# A minibinder against a fungal cell surface protein

The target is a cell surface protein from the leotiomyceta fungi, possibly a single domain of it: MSRKPAVIVPLYNYPLTPLTWEPLYKAIVASPDLEFIIVLNPDSGPGKPGNPSPDDNYAREVPKLNALANVCTLGYVRTDYCKRSFTTVCQDVAKYAGWSTHCSSSGLFVQGIFLDETPNEYGTTQASYLHRLGAYIKHAEGIQGRRLVGHIQVLAG

The starting design is a 90-residue minibinder: MPKIKDVEPVSASSKDPDPAPLDFNTKDEAEQDAVVEALLYLFKNGYLFGPLYPGDSPLPPPKEGYEYLRLEVEDENGKERTINASVRKA

Co-folded model of the target and the binder:
Amino acid sequence: MSRKPAVIVPLYNYPLTPLTWEPLYKAIVASPDLEFIIVLNPDSGPGKPGNPSPDDNYAREVPKLNALANVCTLGYVRTDYCKRSFTTVCQDVAKYAGWSTHCSSSGLFVQGIFLDETPNEYGTTQASYLHRLGAYIKHAEGIQGRRLVGHIQVLAG
Amino acid sequence: MPKIKDVEPVSASSKDPDPAPLDFNTKDEAEQDAVVEALLYLFKNGYLFGPLYPGDSPLPPPKEGYEYLRLEVEDENGKERTINASVRKA
Repeated sequence: MSRKPAVIVPLYNYPLTPLTWEPLYKAIVASPDLEFIIVLNPDSGPGKPGNPSPDDNYAREVPKLNALANVCTLGYVRTDYCKRSFTTVCQDVAKYAGWSTHCSSSGLFVQGIFLDETPNEYGTTQASYLHRLGAYIKHAEGIQGRRLVGHIQVLAG
Repeated sequence: MPKIKDVEPVSASSKDPDPAPLDFNTKDEAEQDAVVEALLYLFKNGYLFGPLYPGDSPLPPPKEGYEYLRLEVEDENGKERTINASVRKA
């Protein structure tokens, strides 16, 4: 990746229609020298238990994002300062990773995981939690592209 | 990374125990690595997963639609441990 300036976009508004995200797409297309890091949070996570796919509106729109050359999509996962059960957090990761295997639509994937509510200072327990979560994300095939772990909070300017 | 040697179905206890699931509140790194490998195995094989338990733990009745799988996990030194996982096929 070149050293383009980047902006992080917490894209939390639900894409009710094909027009809901259209202003974002126009901004991305108009700004080829800017990298857009898009954080997705469908249903406050990757979807409901027992449903391997996001809903139809996300399934329609996410491929449009992934088709854009200056976009990096991240799936939102909350850790609650490493207090959420490790297994539960890995369930969220596994659901994002499974989008590409459970859905027929090409382009339905995330390129990394955005970890929210991580501690700034932590002991050996939190360090082990985050390191092992990183190992899980790295090896959960289906998160396409960079296998990025962590909170890419790029503060543009 | 540890590896999964064997997987077989197991039954819940006839009682309703309340065991502690495995979690990352210990300093046993070999156990932590085994948990990661178990969860990766379950993902790769199309399972939704719920709580994991130590192999010697009594198992509560599974949630509706779930069953238990016993996973035999071998670490890099050849040491084995057993993890019982609550799972459902996707």

All structures and binding effects here are predicted by computation, not measured in the laboratory.

The binder lays its first helix across two target helices. Its V35, V36, L39, L40 and F43 cover a largely nonpolar surface that includes target F86, C90, A94, Y136 and A140. At one end, binder F24, E29, Q32 and D33 gather around target R132. Alongside the helix, the binder's second strand contributes L48 and F49. Each variant is compared with its parent, the best design so far.

## The second strand and neighboring helix

L48E replaces a strand leucine that rests against the target's G50 loop. The variant is predicted to bind better and becomes the parent. The glutamate hydrogen-bonds to the backbone of target G50 and forms a salt bridge with target K95, so this edge probably suits a carboxylate better than a hydrocarbon.

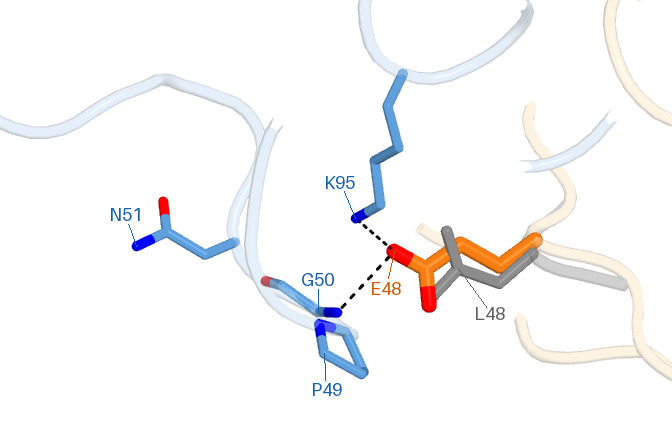
L48E near target P49, G50, N51 and K95, with the old side chain gray, the new one orange and target residues blue. Only one of the repeated predictions is pictured each time, with dashes for its possible hydrogen bonds; some don't hold up in repeat predictions, and the text doesn't count them.

The next variant combines L40V, at a helix leucine lying against target Y136, H139 and A140, with G50P, at a binder strand glycine grazing target T87 and Q91. Predicted affinity decreases sharply, and no reliable pose emerges. Valine has less reach and proline may distort the strand, but their effects cannot be separated.

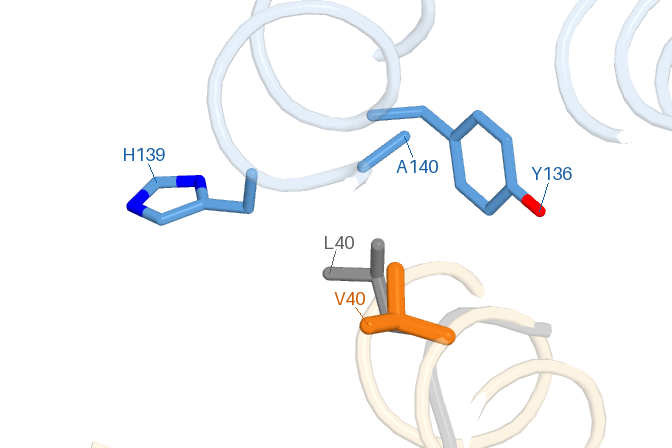
L40V, laid onto the parent's pose, with target Y136, H139 and A140.

D33Q alters a salt-bridge partner of target R132, while F49V removes a ring that contacts target T87, C90, Q91 and A94, at a position whose backbone hydrogen-bonds to Q91. The pair is predicted to be very harmful, leaving the binder's placement uncertain. Lost charge, lost packing or both could be responsible.

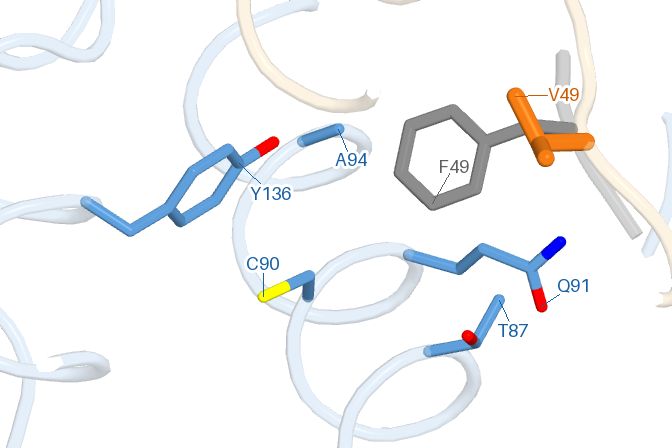
F49V with target T87, C90, Q91, A94 and Y136.

## Around target R132

D33M changes that salt-bridging aspartate alone, and the modelled interface deteriorates greatly. Methionine only brushes target R132 and A135, and binder E29 and F24 lose contacts too. A nonpolar side chain seems to unsettle the cluster around the arginine.

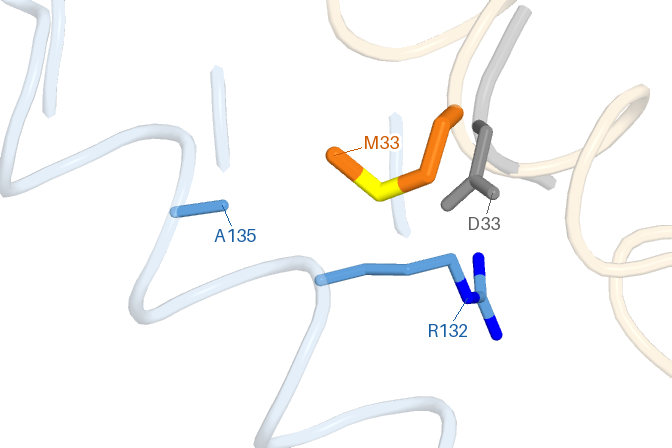
D33M with target R132 and A135.

D33H puts a ring in place of the same R132 partner. It is predicted to bind worse, though less severely than methionine. Histidine finds no lasting contact, and binder E29 again loses some of its hold on R132. Polarity alone is apparently insufficient without a suitable shape.

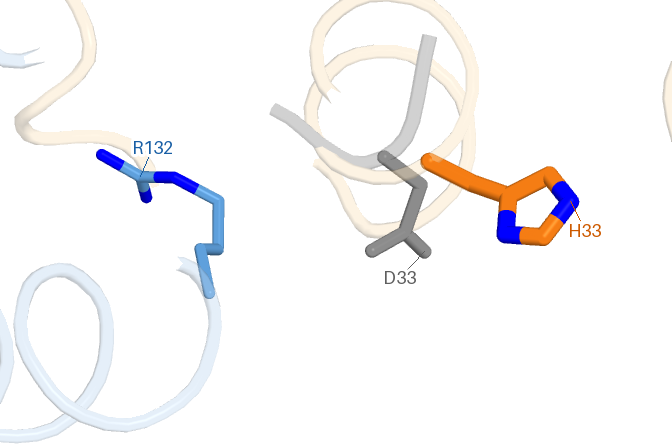
D33H with target R132.

## The helix face and its surroundings

F43Q replaces a ring that sits against target A94, A97, A140 and E141, and comes with R70E, on the third strand and out of contact. Predicted affinity increases, and both are carried forward. Glutamine packs against target A94, Y136 and A140 and adds a hydrogen bond to the E141 backbone. That bond is a plausible reason, although E70, still out of contact, could contribute through overall charge.

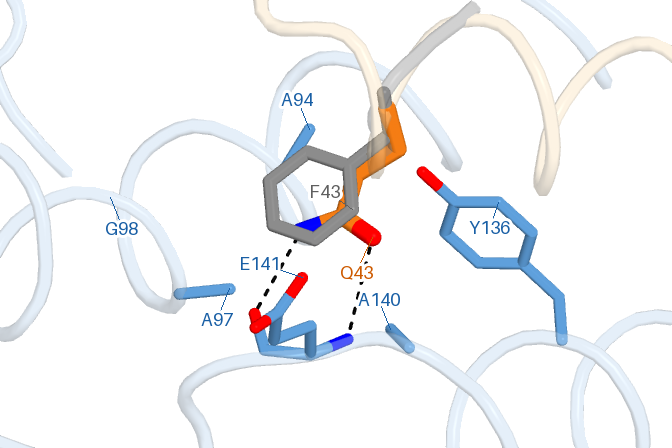
F43Q with target A94, A97, G98, Y136, A140 and E141.

L40T and F49L shrink two binder residues, one against target Y136, H139 and A140, the other against T87, C90, Q91 and A94. This variant is predicted to bind much worse. Threonine scarcely reaches Y136 and H139, and leucine retains only the backbone hydrogen bond to Q91. Thinner packing at both sites is the likely cause.

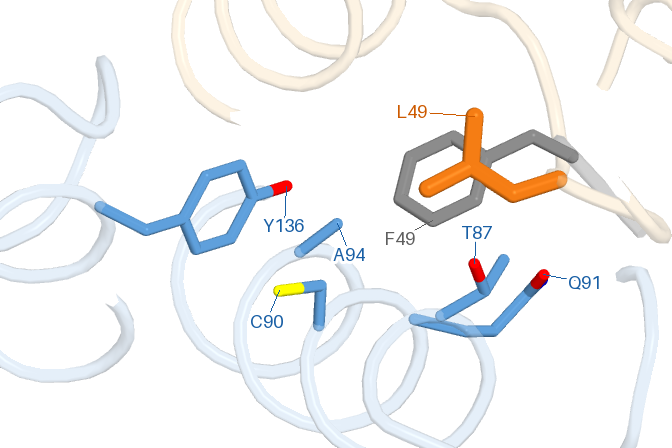
F49L with target T87, C90, Q91, A94 and Y136.

P19A changes a binder loop proline with no lasting target contact. It is predicted to be harmless but offers no gain, so the parent stays. Alanine makes no contact either.

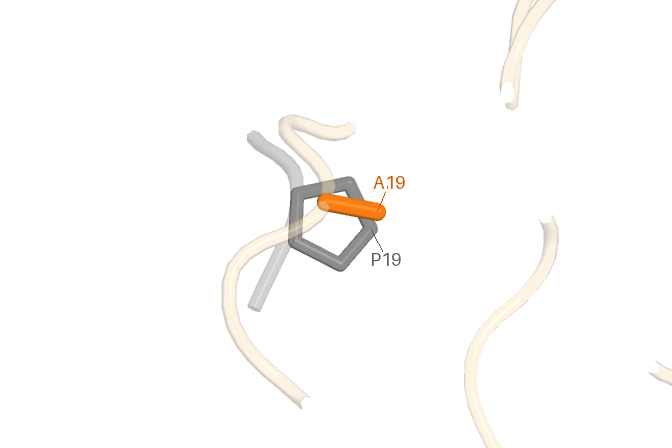
P19A, with no target residue close enough to be drawn.

L39F enlarges a helix residue touching target F86, T87, C90 and Y136, while L52V trims a strand residue that grazes T87. Predicted affinity is essentially unchanged, and neither is kept. Phenylalanine meets the same four residues, valine loses touch, and nearby contacts shift. The site seems to have room for a ring.

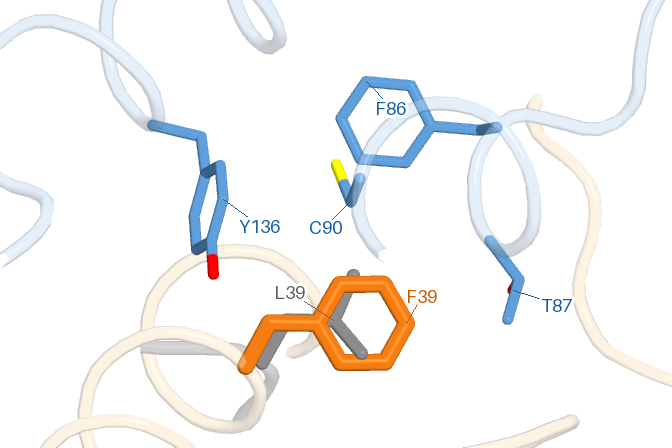
L39F with target F86, T87, C90 and Y136.

V36I lengthens a valine contacting target F86, R132 and Y136, and L40E brings charge to the leucine's site at Y136, H139 and A140. Together they are expected to hurt. Glutamate gains a hydrogen bond to H139 but leaves A140, isoleucine leaves Y136, and binder E29 loses its salt bridge. The new bond apparently cannot offset these losses.

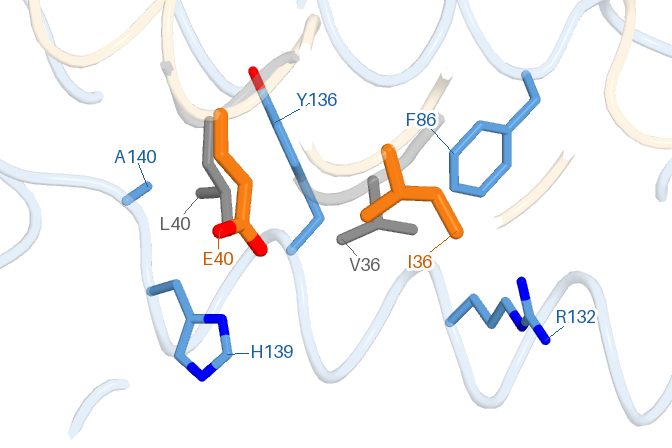
L40E and V36I with target F86, R132, Y136, H139 and A140.

V35A shortens a valine that now only skims target F86, and L40A cuts back the leucine over Y136, H139 and A140. The modelled interface deteriorates. Binder A35 loses contact and A40 barely reaches Y136. Position 40 gives up more packing, making it the likelier cause.

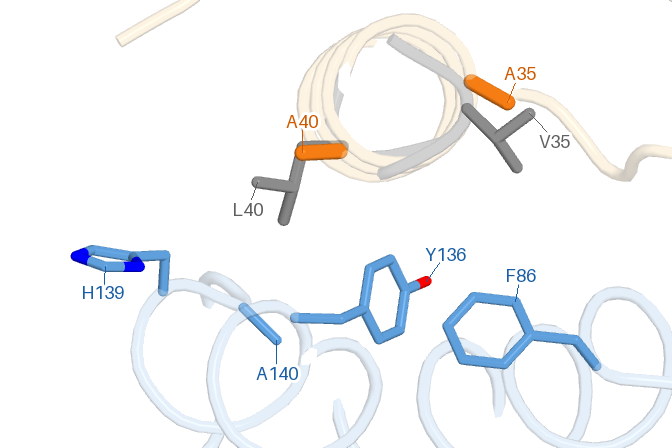
L40A and V35A with target F86, Y136, H139 and A140.

L39I and L40F reshape the adjacent leucines, which together span target F86, T87, C90, Y136, H139 and A140. Predicted affinity decreases steeply, with no dependable pose. Both replacements are hydrophobic, so shape probably matters: branching near the backbone at 39 or extra bulk at 40 may fit poorly.

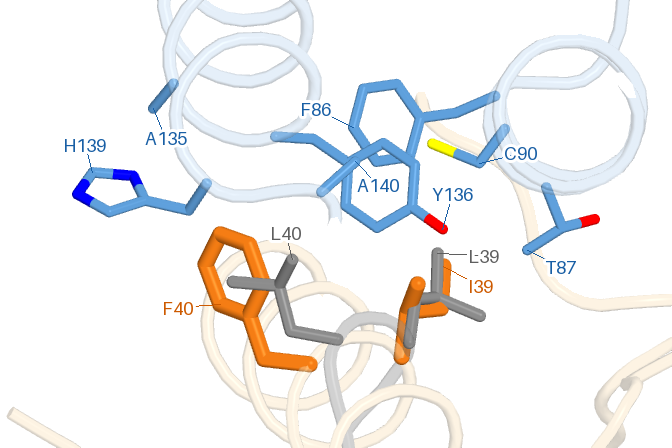
L39I and L40F with target F86, T87, C90, A135, Y136, H139 and A140.

V36A alone shortens the valine against target F86, R132 and Y136. The variant is predicted to bind about as well as the parent and is not adopted. Alanine still contacts F86 and R132. Several neighboring contacts lapse, but binder D23 gains others at target S85 and F86, perhaps compensating.

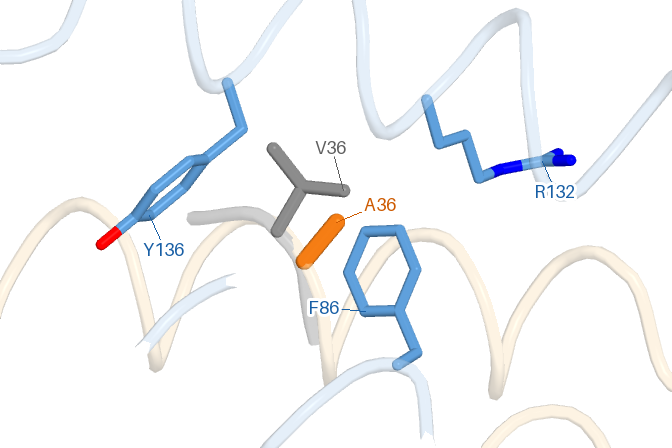
V36A with target F86, R132 and Y136.

V36P puts proline at that same site, alongside F49V, which removes the ring from target T87, C90, Q91 and A94. The combination is expected to hurt badly, and no convincing pose results. Proline lacks the backbone NH needed mid-helix, and valine covers less surface than phenylalanine, so either could be responsible.

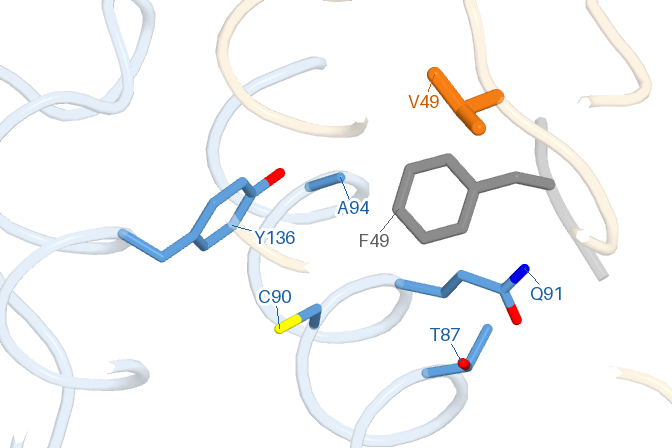
F49V with target T87, C90, Q91, A94 and Y136.

## The rim of the interface

N25A changes a binder loop residue just touching target T125, and E29D shortens a salt-bridge partner of target R132. The modelled interface improves, and this becomes the parent. Alanine still grazes T125, while aspartate keeps the bridge and adds packing and a backbone hydrogen bond with R132. Binder Q32 loses a hydrogen bond to target S128. A snugger fit to the arginine may explain the gain, though neither substitution is tested alone.

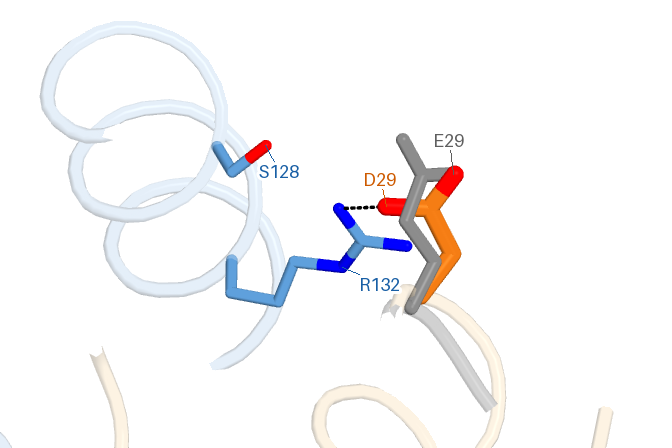
E29D with target S128 and R132.

L52H replaces the strand leucine that lightly touches target T87. It is predicted to bind far worse. Histidine merely brushes target S85, T87, T88 and Q91, while binder E48 loses its bonds to target G50 and K95. The ring may shift the strand out of position.

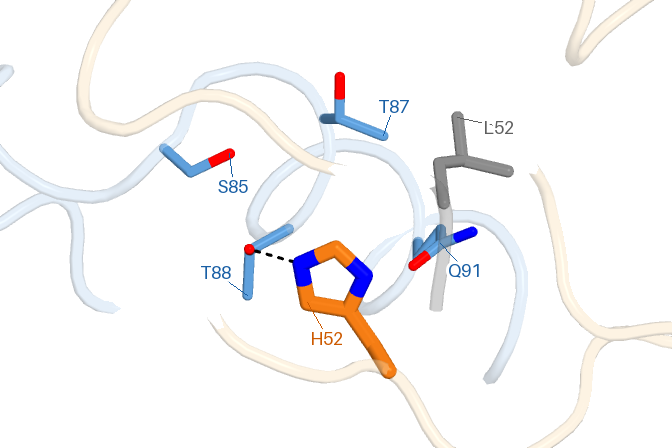
L52H, with the parent laid onto the new pose, beside target S85, T87, T88 and Q91.

D33N removes the charge from an aspartate paired with target R132 while preserving its size. Predicted affinity holds roughly level, and the parent is retained. Asparagine hydrogen-bonds to R132, suggesting that a short, well-placed acceptor is enough, at least with binder D29 supplying charge nearby.

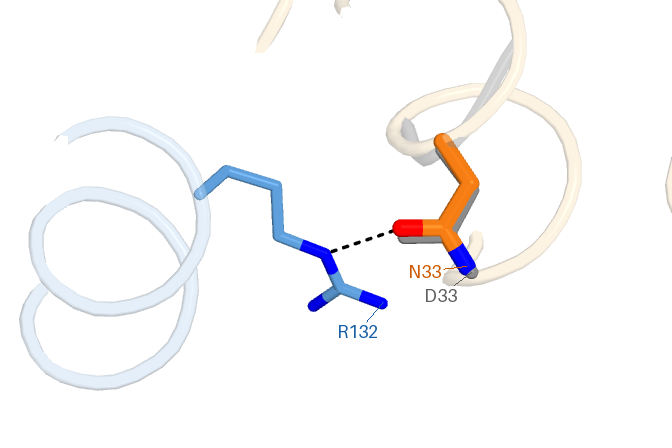
D33N with target R132.

## What the target wants

The best design carries N25A, E29D, F43Q, L48E and R70E, and is predicted to bind far better than the start, with a confidently modelled interface: MPKIKDVEPVSASSKDPDPAPLDFATKDDAEQDAVVEALLYLQKNGYEFGPLYPGDSPLPPPKEGYEYLELEVEDENGKERTINASVRKA

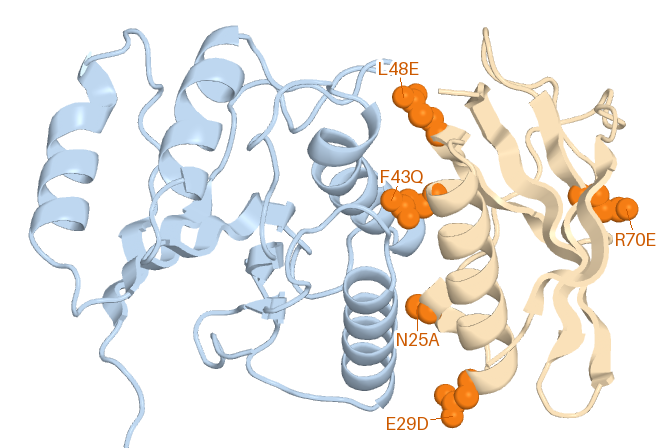
The whole final complex, with the target pale blue, the binder pale orange and side chains that differ from the start as orange spheres.

The predictions favor a hydrophobic center built from binder L39, L40 and F49, covering the target from F86 and C90 across to Y136 and A140. Every variant altering L40 or F49 is predicted to bind worse, though each carries a second substitution. Position 39 appears to accept phenylalanine, and position 36 takes valine or alanine.

Around that center, the predictions favor polar groups with specific partners. Target R132 is best served by aspartate at binder position 29 and aspartate or asparagine at 33, supported by F24 and Q32. Glutamate at 48 reaches target K95 and the G50 backbone, and glutamine at 43 reaches the E141 backbone.

The models argue against methionine or histidine at 33 and histidine at 52. Less directly, they also discourage reshaping L40, shrinking F49, and placing proline in the contacting helix or strand.